# Side-chain changes in a minibinder against a helix-turn-helix regulator

How does a small protein cover a hydrophobic patch while also satisfying the charged and polar groups around it? That is the problem posed by this site on a helix-turn-helix transcriptional regulator from Lactobacillus taiwanensis, where leucines and aromatic rings lie among glutamate, lysine and arginine side chains. All structures and outcomes here are computed predictions, untested in the laboratory.

Target sequence: MSYVEYGKTKDKKEQKQVNVRKAYIINRLPYITQYVNNHYQEELNLALIANKCNISKEYLARFFKKEMELTVETYLNNVRVEHAYQELKKQKKNLTQVAIDNGFSSIRTMNRAFEKL

Starting minibinder: DEDDEDDEERKELAKKEISKLKKSFKKEKKKIDPNSKLFRRVEMEKFKKILKILMDNFDDDEISQMDVDEFLSL

In silico complex, binder last:
């Protein structure tokens, strides 16, 4: 990446908008994973994620499982577990607080996600 | 959960088992580069074992009152 790239970026803003829509439609995997990575603390379900990605719930489930060889739910839980684990190593929070802060409904749900990792 | 006479004895045995796991891990990790993926995987495995022992022997209220550093410091 060079200084020349900055100059070209200015001329290509409109082209980038068209290309972003095409990537949004054609290659959805990075968009889905980025959305989950940035929102794991919130209540997420397959329907909400599918709506944000402008695809059907059924398509999202099949597409993600095919590409990642795991479900969206498993991916979300793995992200949550990783963040929870890092918090538990470095903070004086209790297990309940860590579970809630990372998007789990309970300590038991968090433990189940750890066990599947 | 149906215990015999002494729920506290079961919980003390659980805490002793956790202590043994932490001592075992302390010896094991000396042989592993702390910045390696292997170290992280071994550390996570021990953490999962400790968490399972807690979940099997204590209720959620008891676990939420525990000092995380006491049983999860690795």
């Amino acid at each position: 990446m060079s200084y020349v790239e900055y100059g070209k970026t200015k001329d290509k803003k409109e082209q980038k908008q068209v290309n972003v829509r095409k990537a949004y439609i054609i290659n959805r995997l990075p968009y889905i994973t980025q959305y989950v990575n940035n929102h794991y603390q919130e209540e997420l379900n397959l329907a909400l994620i599918a709506n944000k990605c402008n695809i059907s719930k059924e398509y999202l489930a099949r597409f993600f499982k095919k590409e990642m060889e795991l479900t969206v739910e498993t991916y979300l839980n793995n992200v949550r577990v990783e963040h929870a684990y890092q918090e538990l190593k470095k903070q004086k929070k209790n297990l309940t607080q860590v579970a809630i802060d990372n998007g789990f409904s309970s300590i038991r749900t968090m433990n189940r996600a750890f066990e599947k990792l | 959960d149906e215990d015999d006479e002494d729920d506290e004895e079961r919980k003390e045995l659980a805490k002793k088992e956790i202590s043994k796991l932490k001592k075992s891990f302390k010896k094991e990790k000396k042989k592993i580069d702390p910045n390696s993926k292997l170290f992280r995987r071994v550390e996570m495995e021990k953490f999962k074992k400790i968490l399972k022992i807690l979940m099997d022997n204590f209720d959620d209220d008891e676990i939420s009152q525990m000092d995380v550093d006491e049983f999860l410091s690795l």

The binder has 74 residues, so every residue numbered above 74 belongs to the target, and all lower numbers here refer to the binder. At the start, its second helix lays M44, F47, L51 and M55 across the target's Y85, L88, L95, I107 and F114. Binder residues R40, E43 and D60 form salt bridges with E82, K89 and R108, respectively. Each step is compared with the template, meaning the best design so far.

1. E43V/V68Y is expected to reduce affinity sharply. In the template, E43 hydrogen-bonds to Y85 and pairs with K89, while V68, in helix 4, rests against L88, K93 and N94. Valine cannot make those polar bonds, and tyrosine may be too large for its niche. The variant has no reliably modelled binding position, so either change could be responsible. Both are discarded.

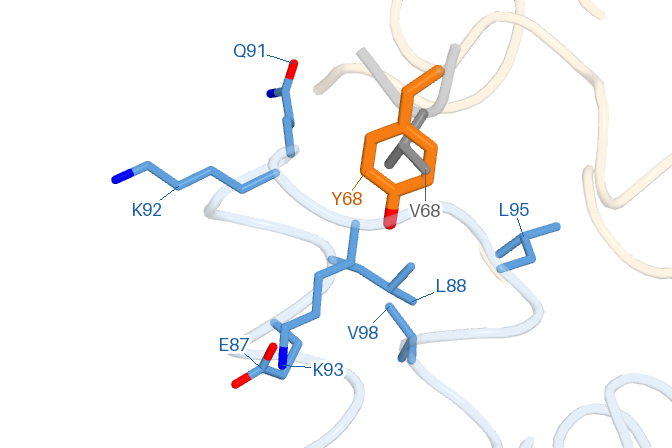
V68Y near target L88, K93 and L95, with the old side chain gray, the new one orange and target residues blue. Dashes in these pictures mark polar contacts in a single prediction; the description keeps to bonds found in a majority of the models.

2. D69K is predicted to be neutral. This helix 4 side chain moves from K92 to Q91, and several packing contacts shift elsewhere. Tolerance of a charge reversal suggests that the position contributes little. The template keeps D69.

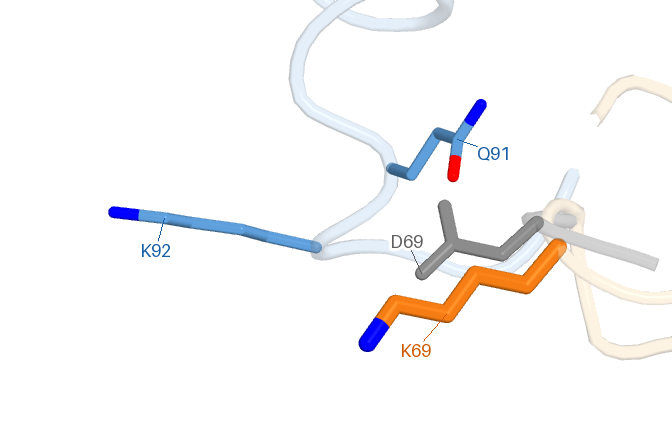
D69K beside target Q91 and K92.

3. L54N is predicted to destabilize the complex greatly. L54, in helix 2, only grazes L95, so its direct contacts do not explain why the variant cannot be placed with confidence. Asparagine is polar and a poor helix former, and may disturb the binder's own structure. L54 stays.

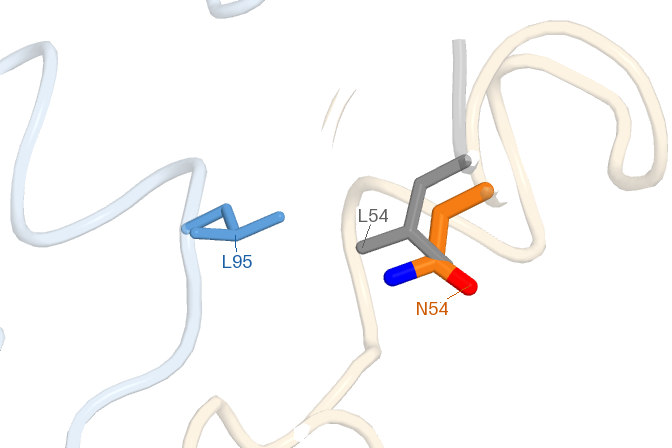
L54N beside target L95.

4. M55Y/F58W/S64L is expected to hurt badly. M55 lies against I107, R108 and N111, and all three original residues make backbone hydrogen bonds: M55 and the loop residue F58 to R108, and S64 in helix 3 to N94. Larger side chains may crowd this arrangement, but there is no dependable model of the complex to inspect. None is kept.

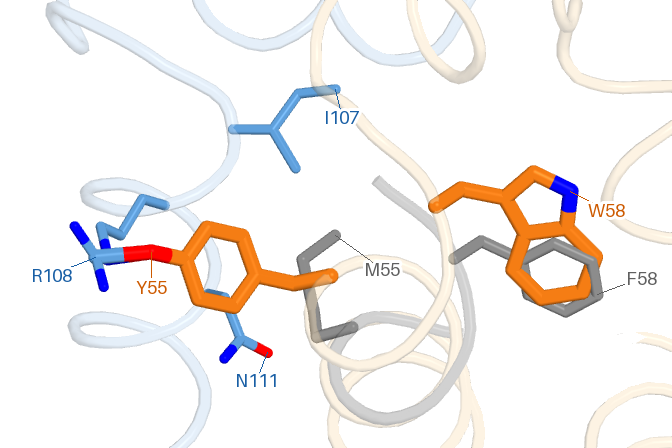
M55Y and F58W near target I107, R108 and N111.

5. M55V is expected to enhance affinity. Valine gives up I107 but keeps the packing against R108 and N111 and the backbone hydrogen bond. Elsewhere, K52 gains a salt bridge to E115, while E43 and D60 lose some packing. A compact side chain may let the helix settle more comfortably. This design becomes the template.

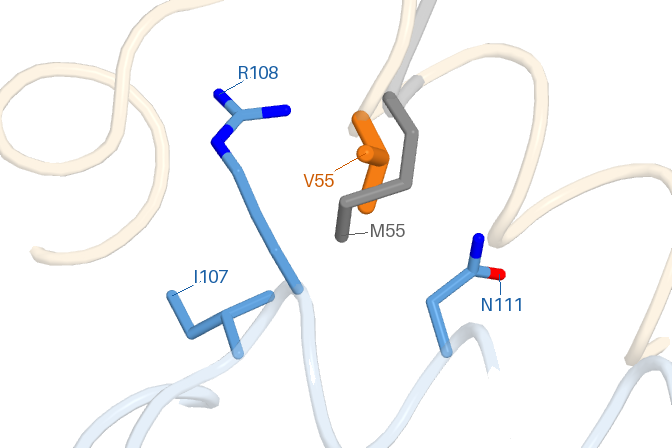
M55V near target I107, R108 and N111.

6. R40I/F47Y is predicted to be deleterious. Isoleucine still meets Y85 but cannot replace the arginine's salt bridge with E82. The ring at 47 keeps Y85 and L88 and leaves F114, and the E43–K89 and D69–K92 salt bridges also disappear. Lost charge pairing is a plausible cause, although this step alone cannot separate the changes. The template is unchanged.

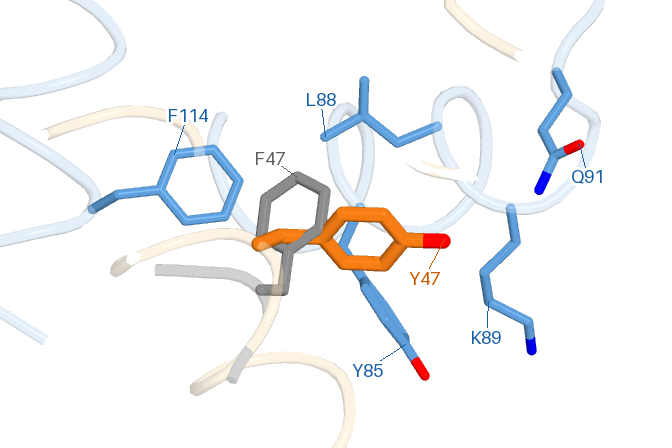
F47Y among target Y85, L88, K89 and F114.

7. F58W is expected to make little difference. Either residue hydrogen-bonds to R108 through the backbone, which probably explains why ring size matters little. This also hints that M55Y or S64L caused the trouble in step 4, though the template has since changed. F58 is retained.

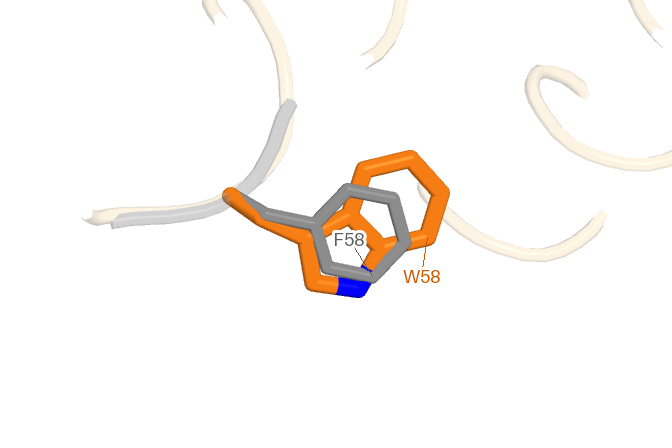
F58W, with no target residue close enough to be drawn.

8. R40K/L51I/S64P is predicted to destabilize the complex. Lysine preserves the bridge to E82, position 51 exchanges F114 for L95, and proline settles against T96, which serine only brushed. F47 also loses F114, and the E43–K89 bridge breaks. Poorer coverage of F114 may be the cost, or proline may strain helix 3. All three are dropped.

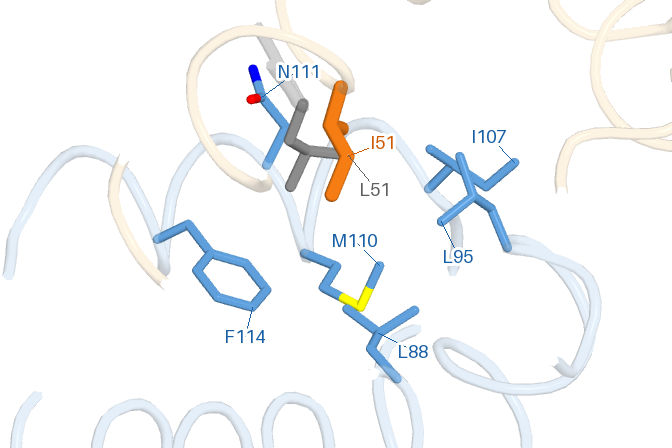
L51I among target L95, M110, N111 and F114.

9. L51N is predicted to be strongly deleterious. Leucine covers N111 and F114, whereas the asparagine variant finds no convincing position on the target. A polar amide is probably a poor partner for the F114 ring, since burying it means shedding water with little in return. L51 stays.

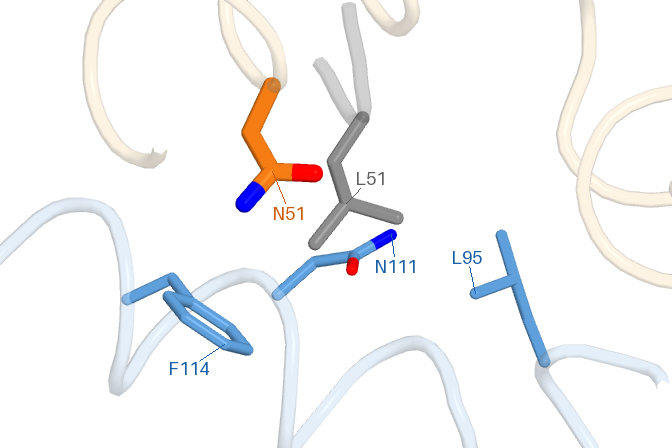
L51N near target L95, N111 and F114.

10. F47Y, now on its own, is expected to help. The ring keeps Y85 and L88 and trades F114 for K89, against which E43 also packs again. Tyrosine may suit this border between hydrophobic and polar surface. Because step 6 uses the same template, its setback now points to R40I, at least in combination with Y47. F47Y is carried forward.

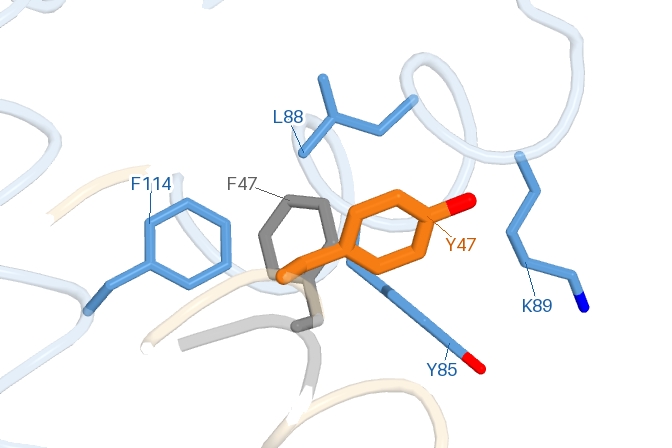
F47Y beside target Y85, L88, K89 and F114.

11. Y47D/L51M is expected to reduce affinity. Aspartate hydrogen-bonds to Y85 and touches F114 but leaves L88 and K89. Methionine keeps F114 and gains L95 while losing M110 and N111. The R40–E82 bridge and the E43–Y85 hydrogen bond also go, so the new polar bond seems a poor exchange for what is lost. Neither change is adopted.

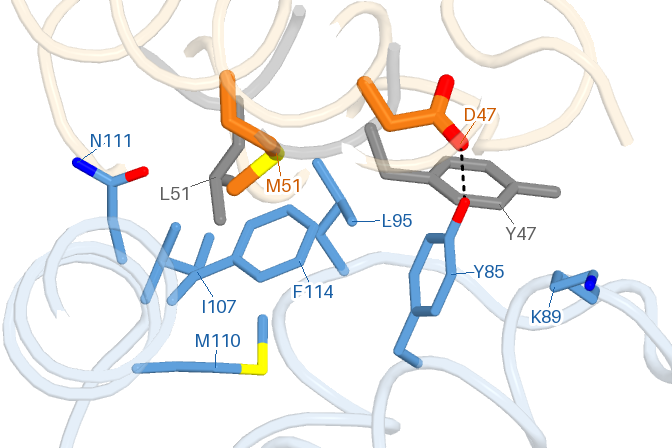
Y47D and L51M near target Y85, K89, L95 and F114.

12. R40Q/Y47W/L51F is predicted to destabilize the complex severely, leaving no trustworthy bound arrangement. Glutamine removes the charge that pairs with E82, while bulkier rings replace the side chains against L88 and F114. Overfilling the center of the interface is one possible explanation. The template stands.

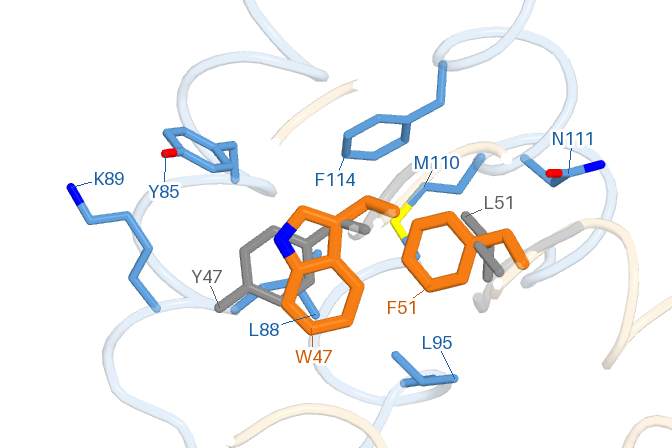
Y47W and L51F among target Y85, L88, M110 and F114.

13. Y47F/K48I/V55D is expected to hurt greatly, and its contacts cannot be assigned with confidence. It undoes step 10, replaces the lysine lying against F114, and puts a carboxylate where valine meets R108 and N111. Aspartate might seem a natural partner for arginine, but partial burial and its low helix propensity could outweigh that attraction. The changes cannot be judged separately, and all are set aside.

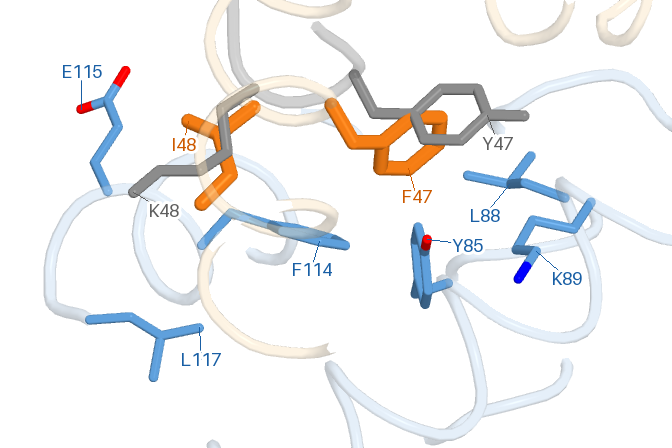
Y47F and K48I near target Y85, L88, F114 and E115.

14. D33K/R40H/D69K is predicted to be beneficial. Histidine replaces the salt bridge to E82 with a hydrogen bond and packing, and stays against Y85. M44 now reaches V81, and V68 regains K93. Loop position 33 has no lasting target contact before or after, and 69 only skims Q91. H40 is thus the likeliest contributor, though the lysines could act through overall charge. All three enter the template.

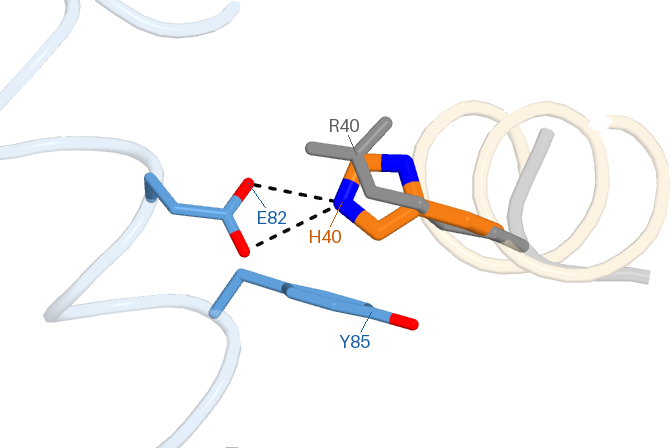
R40H beside target E82 and Y85.

15. I63A/D67S/E70K is expected to reduce affinity. I63, in helix 3, sits against L95 and I107, which alanine hardly reaches. Loop position 67 gains only glancing contact with K93 and N94, and 70, in helix 4, still has no steady partner. M66 and V68 gain backbone hydrogen bonds, but these apparently do not repay the lost hydrophobic packing and a broken E43–K89 bridge. The template is kept.

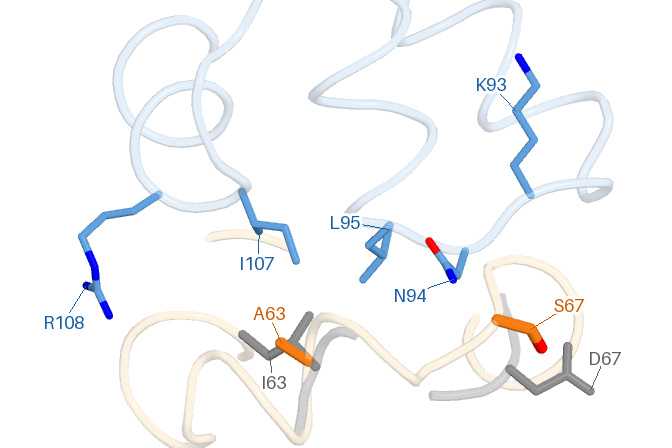
I63A and D67S near target K93, N94, L95 and I107.

16. K46A/L54I is predicted to stabilize the complex. Isoleucine packs against L95 where leucine only grazed it, and L72 joins in, although D60 and V68 each lose some packing. Position 46 has no steady target contact in either form. Better enclosure of L95 is a likely reason, but alanine may also stabilize helix 2. Both changes are kept.

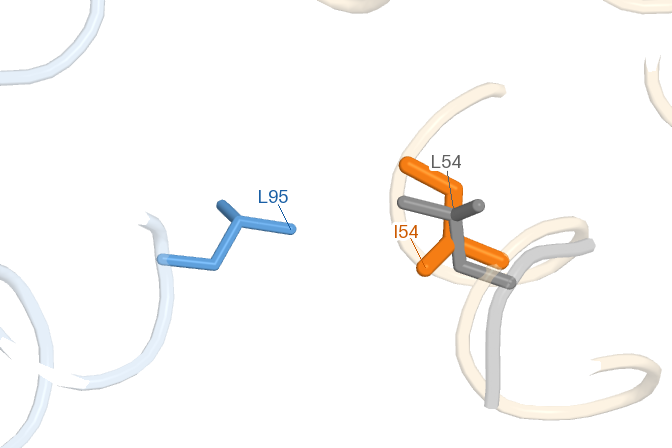
L54I beside target L95.

The best design overall comes from step 16. It carries D33K/R40H/K46A/F47Y/L54I/M55V/D69K and is predicted to form a far more favorable complex than the starting design, with a confidently modelled interface.

Final sequence: DEDDEDDEERKELAKKEISKLKKSFKKEKKKIKPNSKLFHRVEMEAYKKILKIIVDNFDDDEISQMDVKEFLSL

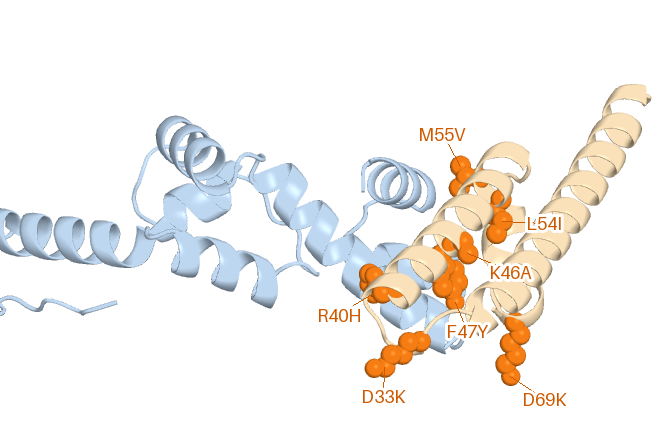
The whole final complex, with the target pale blue, the binder pale orange and side chains that differ from the start as orange spheres.

Against this target, the predictions favor a helix with a closely fitted hydrophobic face. M44 spans V81, Y85, F114 and L117, tyrosine at 47 meets Y85, L88 and K89, leucine at 51 covers F114, and a compact valine at 55 sits by R108 and N111. Aliphatic side chains at 54, 63 and 72 gather around L95. At the rim, the favored design has polar partners: H40 for E82, E43 for Y85 and K89, K52 for E115 and D60 for R108. Positions 58 and 69 tolerate the replacements tried.

The predictions argue most clearly against asparagine at 51 or 54. With less certainty, because the changes come in groups, they also disfavor aspartate at 47 or 55, added bulk at 51 or 55, tryptophan at 47, alanine at 63, and nonpolar replacements at 40 or 43.